The target was a GAF domain-containing protein.

Target sequence: MGIYLVRGNDLVLEAYAGDEETEHVRIPIGLGICGSAAKEGATIVVPDVSKDPRYLTCFASTRSEIVVPIKGMKRVLGEIDIDSSRLSAFKQKDRDMLEGAASLLARHLDDQRFVAQEPSTL

Starting minibinder sequence: QFFEELRSLLDDRKNDSLIVLGREFVEDGKKIVEVLIIFYEEEDDDEEYTFLVILVRPDTGELVFKAGTANSKEEVYEKYKKYRKELLKALQ

Computed backbone of the complex, before any changes:
């Protein structure tokens, strides 16, 4: 599970929790599932990553994924990314809950400034 | 309060793997918005929790977050309390 923030034309991984190391700390917008969600400004639910040509192999154990953009008034500010070792792990109810959280965050984030703080962990 | 709601949701997960909680509260006279996301998976007999704590100060737009893992709901609860304290200090 992780949160990316938009910095320039990239998504930068700001917090991550998982058993495996990730190689995708900085992802160009438009690349992969995460980059596509940011470019489109829309949630992407992937029932099977092995069948999605956008998937960049990040983790050997990942089977399904959900990416929910945090959409500001003028641009995408970031996204929430959750991976699962199970196929089709994310249902419409999960999407609705995550989109609600992303909307709550977006309402309180100004596109001018926000400070991402995690002391010495990545 | 919120901790009791969280404990209840962790105990009564049924078949849900995802818990998403949002709330607003006041700390030192300033409004804070919190989002907590918990994702649970079981592989063989091993429980795996991943979670993300996000705090926002609406008056400044300051955002802080911390992610963690746990192997039990009790560990999620204890780590969440610890991370929340750390994040509240970071928002000062």
């Amino acid at each position: 599970m992780g949160i990316y923030l938009v910095r320039g034309n990239d998504l930068v991984l700001e917090a991550y929790a998982g058993d495996e190391e990730t190689e995708h700390v900085r992802i160009p917008i438009g690349l992969g599932i995460c980059g596509s969600a940011a470019k489109e400004g829309a949630t992407i639910v992937v029932p099977d990553v092995s069948k999605d040509p956008r998937y960049l192999t990040c983790f050997a154990s990942t089977r399904s994924e959900i990416v929910v953009p945090i959409k500001g008034m003028k641009r995408v500010l970031g996204e929430i990314d959750i991976d699962s070792s199970r196929l089709s792990a994310f249902k419409q109810k999960d999407r609705d809950m995550l989109e609600g959280a992303a909307s709550l965050l977006a309402r309180h984030l100004d596109d001018q400034r926000f400070v991402a703080q995690e002391p010495s962990t990545l | 309060q919120f901790f009791e709601e969280l404990r209840s949701l962790l105990d009564d997960r049924k078949n849900d793997s995802l818990i998403v909680l949002g709330r607003e509260f006041v700390e030192d006279g300033k409004k804070i918005v919190e989002v907590l996301i918990i994702f649970y998976e079981e592989e063989d007999d091993d429980e795996e929790y991943t979670f993300l704590v996000i705090l926002v100060r609406p008056d400044t737009g300051e955002l802080v977050f911390k992610a963690g893992t746990a192997n039990s709901k009790e560990e999620v609860y204890e780590k969440y309390k610890k991370y929340r304290k750390e994040l509240l200090k970071a928002l000062q």

Every structure and binding outcome here was computed, and none was measured in an experiment.

The first candidate combined the binder swaps L18A, T50V and E62K, and its predicted binding placed it below the starting design. The binder's L18 had rested against D94, M97 and L98 on a target helix. Alanine gained a backbone hydrogen bond to D94 but lost the greasy M97 and L98. V50 kept the target's M1 and lost A17, while position 62 had no steady partner either way. Lost hydrophobic contact was a plausible cause, although polar links to the target's R86 also disappeared. The starting design remained the best design so far.

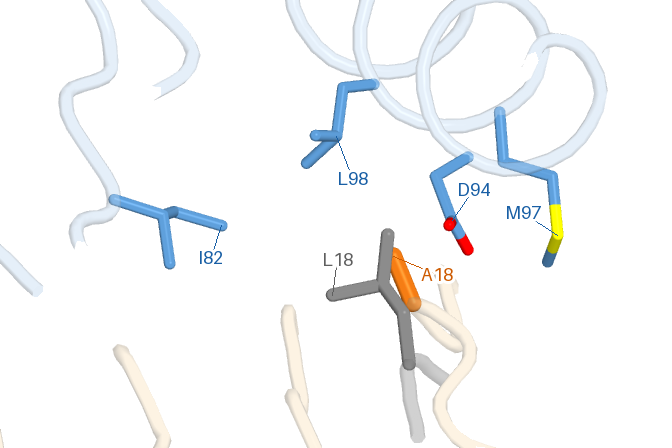
The binder's L18A beside target residues D94, M97 and L98, with the old side chain in gray, the new one in orange and the target's residues in blue. In every panel, a dashed line is a polar contact in that particular model; the discussion ignores those that don't recur across predictions.

In our computational screen, G68F was predicted to leave binding about unchanged. Glycine at this spot on the binder's fourth strand only grazed the target's A17, and phenylalanine did no more. A large hydrophobic ring presumably offers little unless it meets a surface to cover, and the swap was not kept.

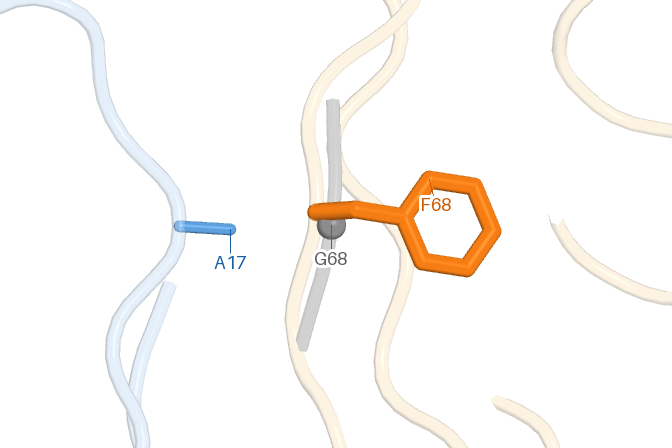
G68F on the binder, shown with the target's A17.

Predicted affinity for the V33N candidate went down. On the binder's second strand, valine had nestled against the target's L104 and H108. Asparagine formed a hydrogen bond to H108 but gave up L104, and other binder residues lost contact with the target's L5, L98 and L109. A polar side chain must shed water to enter an interface, and the new bond apparently could not repay both that cost and the lost packing. Valine stayed.

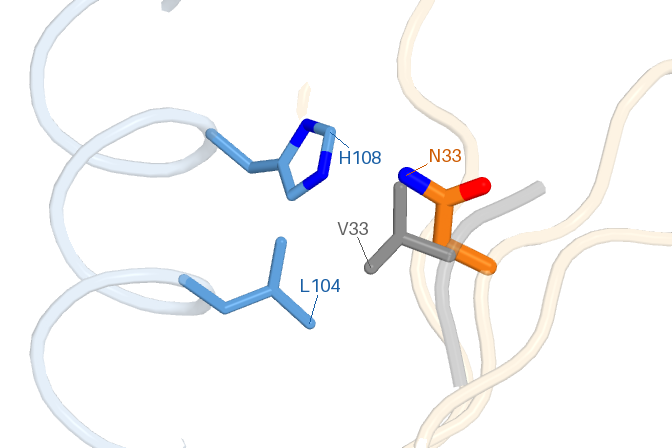
The V33N swap next to the target's L104 and H108.

With I37L, T50W and L52M together, the binder's modelled grip was looser than before. Its I37 had touched the target's M1, I80 and L98, whereas leucine, the same size but branched differently, reached only M1. On the third strand, W50 traded the target's M1 for G18, and M52 added G2 and A15 to that position's existing contacts. Those additions may have been worth less than the hydrophobic fit at position 37, though no swap was tested alone. All three were dropped.

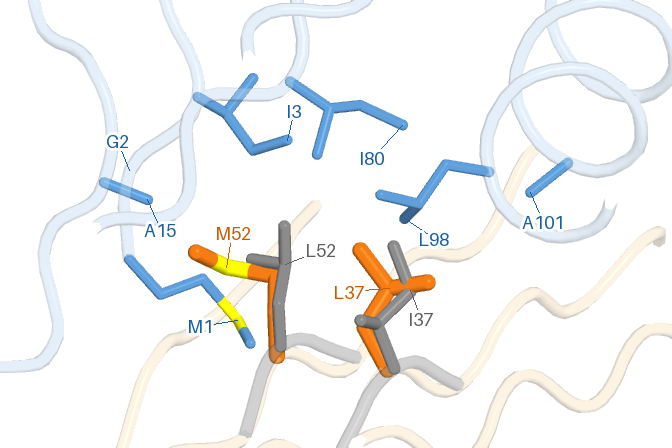
L52M and I37L among target residues including M1, I3, A15, I80 and L98.

Computed scoring of E24G, Y40H and E48Q placed the candidate level with the best design so far. The binder's E48 had sat near the target's D19, a pairing of negative charges that glutamine replaced with a hydrogen bond. G24 lost faint contact with the target's L104 and H108, and position 40 still only skimmed R86. The contacts did not explain why the friendlier pairing brought no net gain, and nothing was carried forward.

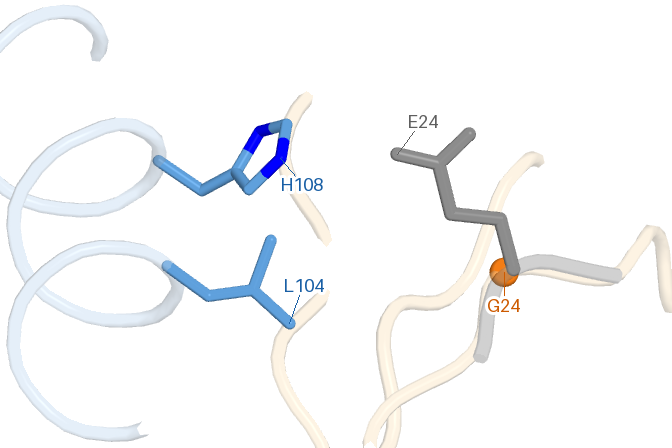
E24G on the binder, with the target's L104 and H108.

The combination of K31S, I54M and T60Q was predicted to make little difference to binding. Methionine leaned on the target's L105 as isoleucine had, suggesting that this third-strand position accepted more than one hydrophobic shape. The other swaps removed only glancing contacts with the target's H108 and R113. The binder's L63 also slipped off the target's L5, and the candidate was set aside.

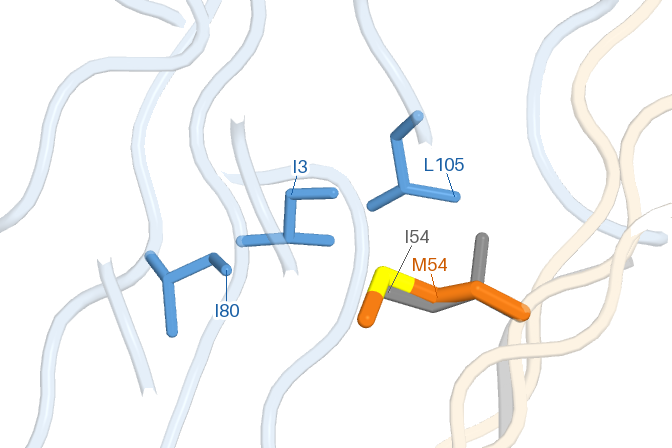
I54M shown with the target's I3, I80 and L105.

For V20A, predicted affinity stayed about the same. The shorter side chain on the first strand kept the target's M97 but lost L98. Elsewhere, the binder's S17 and E41 let go of the target's R86, while its E42 gained a backbone hydrogen bond to that arginine. Position 20 seemed to tolerate trimming, but with no gain, valine remained.

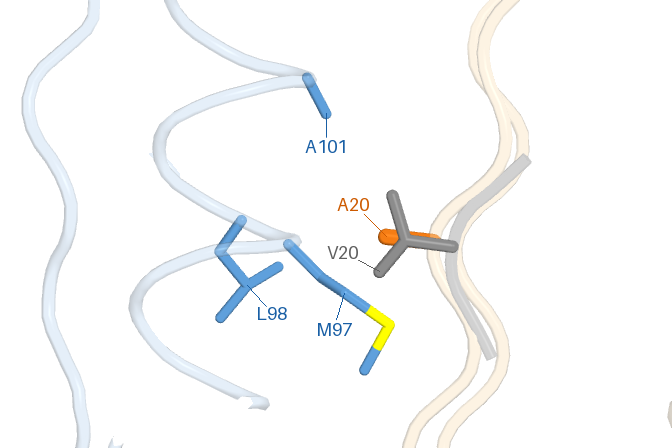
V20A beside the target's M97, L98 and A101.

The T69K candidate's computed hold on the target was no tighter or looser than before. Threonine on the fourth strand had touched the target's A17. Lysine kept that contact, hydrogen-bonded to the backbone of G18 and formed a salt bridge with D19. Competition from water and the cost of pinning down a flexible side chain may have cancelled the benefit. The swap was not adopted.

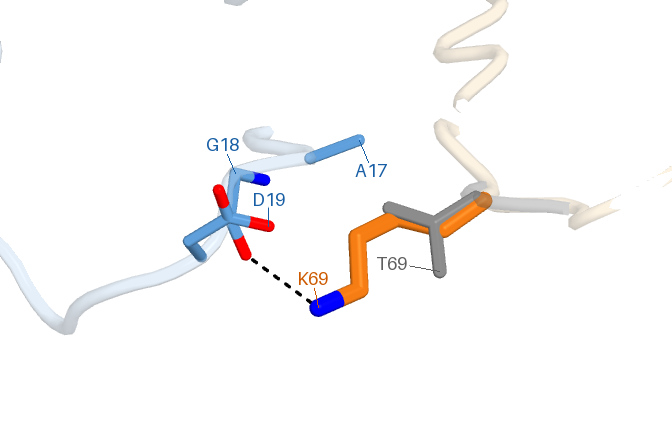
T69K alongside the target's A17, G18 and D19.

Scoring of V35Y, E48D and L63Y put predicted binding below the best design so far. At binder position 35, tyrosine kept the target's L105 but exchanged A101 for L104. Y63 retained the target's L5 and L109, and D48 still faced the like charge of D19. Meanwhile, the binder's V20, V33 and L52 all lost hydrophobic contacts. A bulky ring opposite the target helix may have disturbed the wider fit, but the blame could not be assigned. The candidate was discarded.

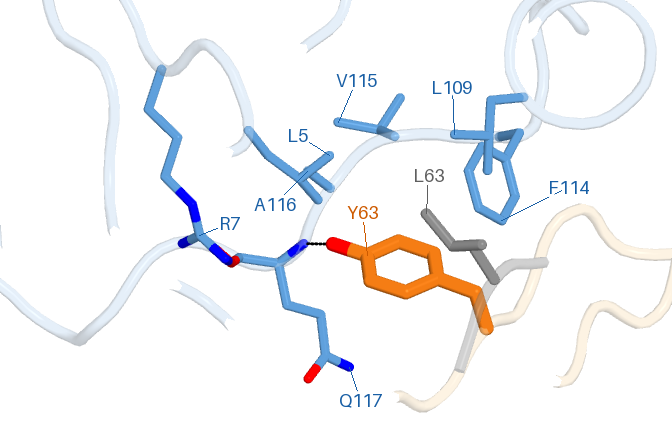
L63Y among target residues including L5, L109 and F114.

In the screen, T69D was predicted to leave binding much as it was. Aspartate held on to the target's A17 and hydrogen-bonded to the backbone of G18, while bringing a negative charge close to D19. Since lysine had fared the same, charge at this binder position appeared to matter little. Threonine was retained.

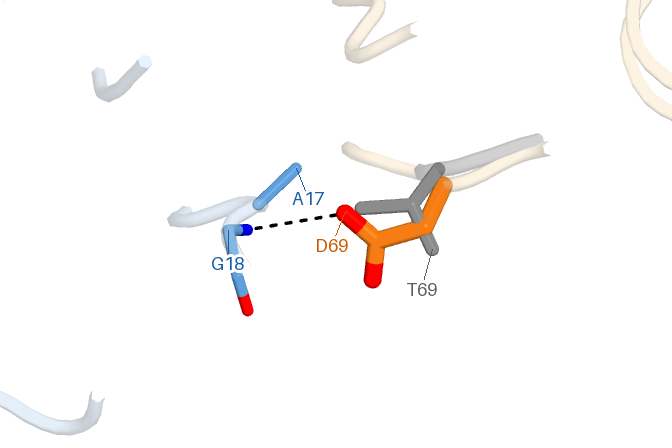
T69D with the target's A17 and G18.

Expected affinity for E42D held steady. Neither glutamate nor the shorter aspartate made lasting contact with the target from this second-strand position, so there was probably little for the swap to alter. The best design so far was unchanged.

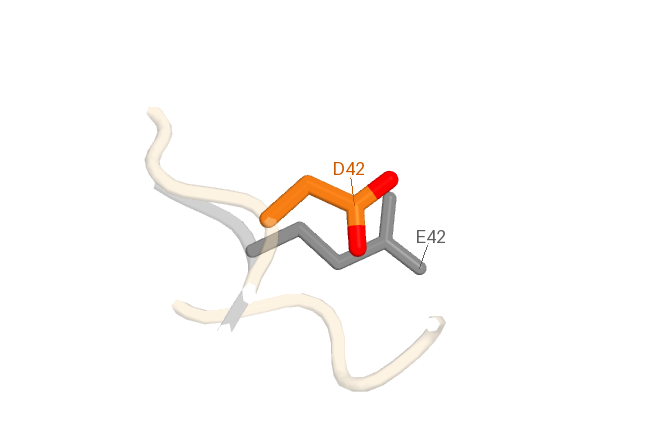
E42D on the binder, with no target residue close enough to be drawn.

The D16G candidate's predicted grip was tighter than before, making it the best design so far. Aspartate on the first strand had formed a salt bridge with the target's K93, whereas glycine merely brushed R86. The binder's S17 also lost its hydrogen bond to R86, while its distant L87 gained contact with the target's P119. The local contacts did not explain the improvement. Glycine permits backbone shapes that other residues resist, so it may have let the binder settle differently.

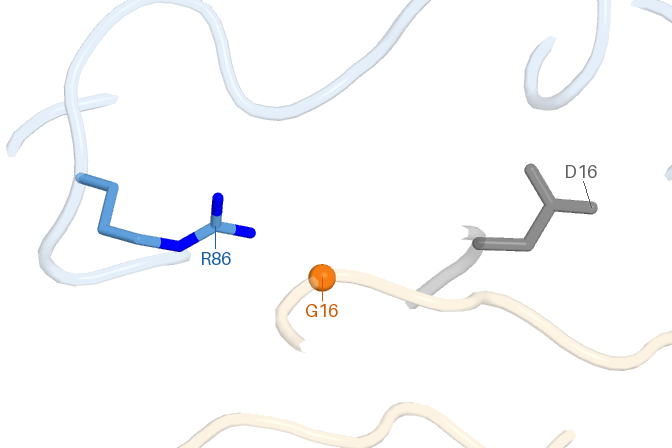
D16G near the target's R86, with the old binder laid onto the new pose.

Adding F39Y, P58V and E62R placed the candidate above the best design so far in predicted binding. The binder's F39 had lain against the target's I82, S84 and F90. Tyrosine preserved those contacts and added a hydrogen bond to S84, a sensible match for a partly greasy, partly polar patch. V58 touched the target's H108 as proline had, and R62 only grazed V115.

Nearby, the binder's E41 gained hydrogen bonds to the target's S85, and its N15 came to rest on R86. Tyrosine offered the most direct explanation, but its contribution was never isolated. All three swaps were carried forward alongside D16G.

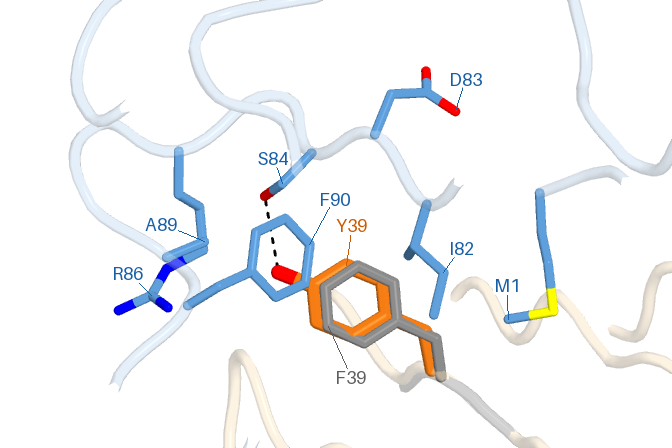
F39Y among target residues including I82, S84, R86 and F90.

Together, L18I, T60Q and G68W were predicted to weaken binding sharply. Isoleucine at binder position 18 kept the target's D94 and L98 but left M97 for I82 and F90. The binder's V20 also lost the target's L98, and its V35 lost A101, though some new contacts formed along that helix. Q60 and W68 hardly met the target, and earlier changes at those positions had been tolerated. That cast suspicion on the altered branching at position 18 without proving it responsible. None of the swaps was kept.

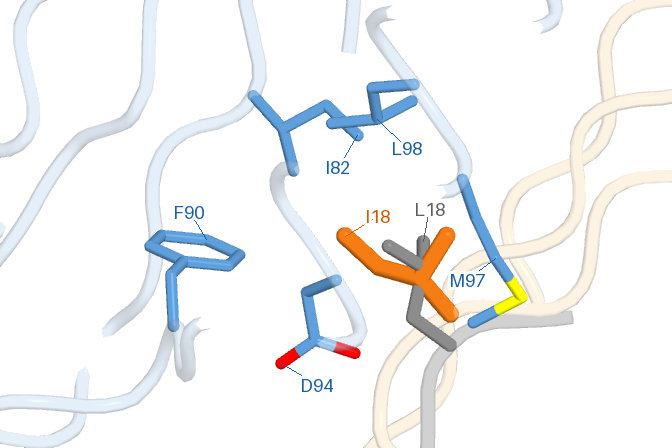
L18I with the target's I82, F90, D94, M97 and L98.

Predicted affinity with N15D, R62T and L63M stayed about where it was. In a binder loop, D15 turned a simple contact with the target's R86 into a salt bridge, while T62 remained marginal. M63 kept the target's L109 and F114 and a backbone hydrogen bond with V115, but lost the one with Q117. Once again a new salt bridge came without a net gain, and the candidate was passed over.

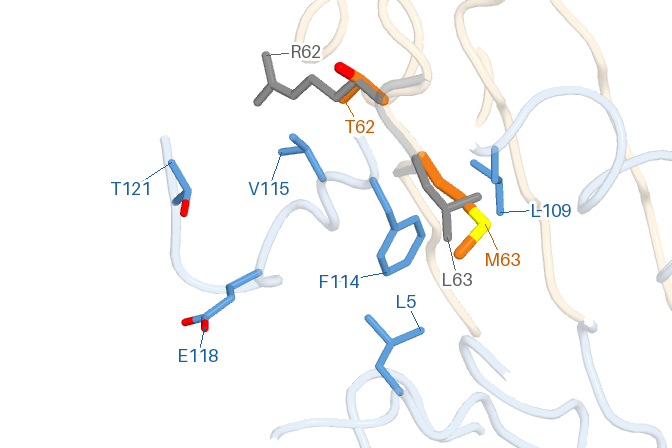
L63M and R62T near target residues including L109, F114 and V115.

With L63M alone, the modelled grip was neither tighter nor looser. Methionine preserved contact with the target's L109 and F114, added A116, and maintained the backbone pairing with V115 and Q117. The binder's D59 lost a backbone hydrogen bond to the target's R113. Either hydrophobic side chain seemed adequate at position 63, perhaps because the backbone did part of the work. Leucine stayed.

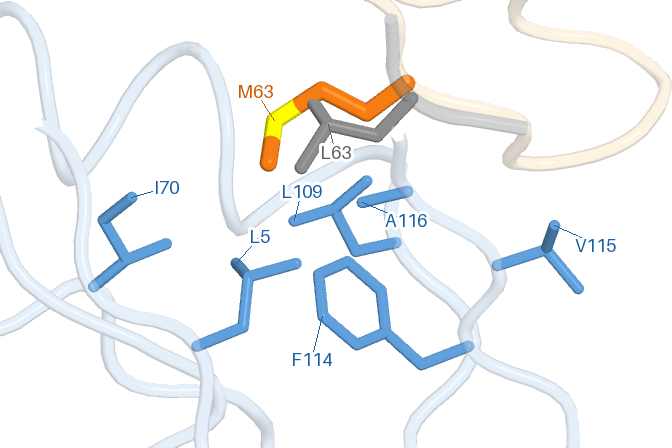
L63M beside target residues including L109, F114, V115 and A116.

Computed scoring of G22A, E41K and E48Q put the candidate below the best design so far. The binder's E41 had hydrogen-bonded to the target's S84 and S85, including the backbone of S85, and lysine found no steady partner. Glutamate can accept hydrogen bonds that a charged lysine cannot, and the target's nearby R86 would be expected to repel a positive charge. A22 and Q48 made only faint contact with the target's L104 and D19, respectively. E41K was therefore the likeliest cause, though untested alone, and the swaps were dropped.

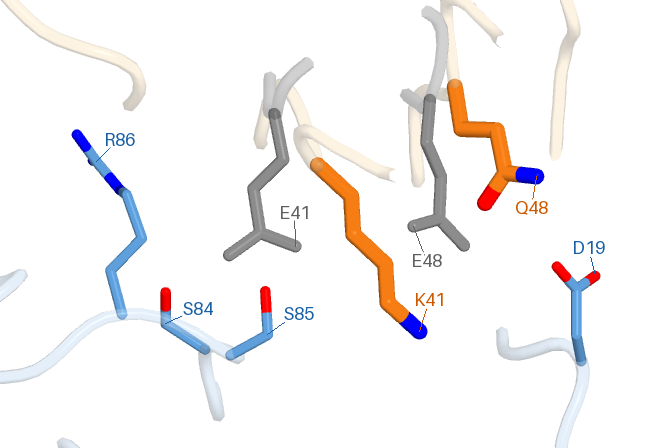
E41K and E48Q with the target's D19, S84, S85 and R86.

In our screen, L18V, E34L and F65Y were predicted to weaken binding greatly. Like isoleucine before it, valine at binder position 18 left the target's M97 for I82 and F90. On the fourth strand, Y65 gained a hydrogen bond to the backbone of the target's E14 but lost the hydrophobic I3 and L5. Position 34 stayed at the fringe of the target's L104. Disturbed packing at position 18, position 65 or both could have explained the drop, and the candidate was not kept.

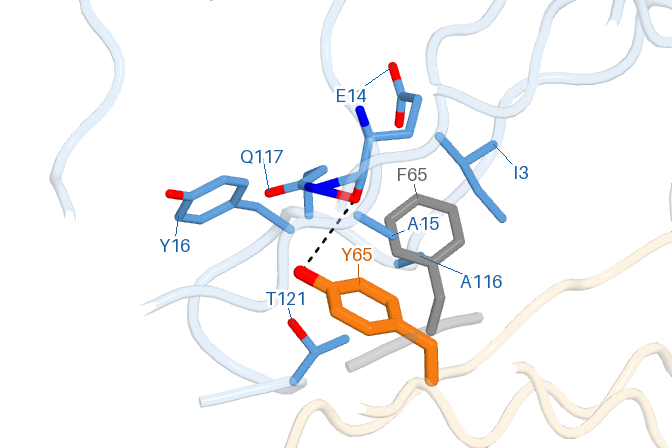
F65Y among target residues including I3, E14 and A15.

The best design overall carried D16G, F39Y, P58V and E62R. Its predicted binding was far better than the starting design's, and its interface was modelled with confidence.

Final sequence: QFFEELRSLLDDRKNGSLIVLGREFVEDGKKIVEVLIIYYEEEDDDEEYTFLVILVRVDTGRLVFKAGTANSKEEVYEKYKKYRKELLKALQ

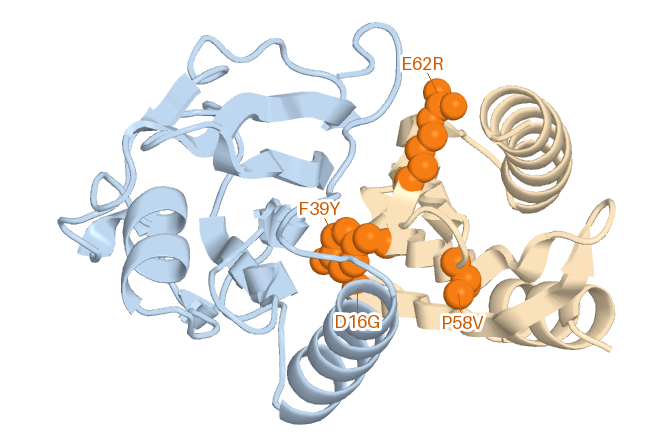
The whole final complex, with the target in pale blue, the binder in pale orange and the side chains that differ from the start as orange spheres.

For this target, the predictions favored a sheet of well-fitted hydrophobic side chains. The binder's L18, V33, V35, I37 and I54 covered the target helix from D94 to H108, while its L52, F65 and A67 lay over the target strands bearing I3 and A15. Position 63 accepted leucine or methionine and paired its backbone with the target's V115 and Q117. Beside the target's S84 and S85, the preferred arrangement was an aromatic ring able to hydrogen-bond at binder position 39 and an acceptor such as glutamate at 41. Glycine at 16 was the only swap predicted to help on its own.

The predictions argued against trading hydrophobic contact for a hydrogen bond, most clearly at binder position 33 and possibly at 65. Less certainly, because the swaps came in groups, they disfavored shortening or rebranching L18, reshaping I37, enlarging V35 and reversing the charge of E41. New salt bridges from positions 15 and 69 brought no evident benefit. Polar contacts looked most promising where they left the hydrophobic fit intact.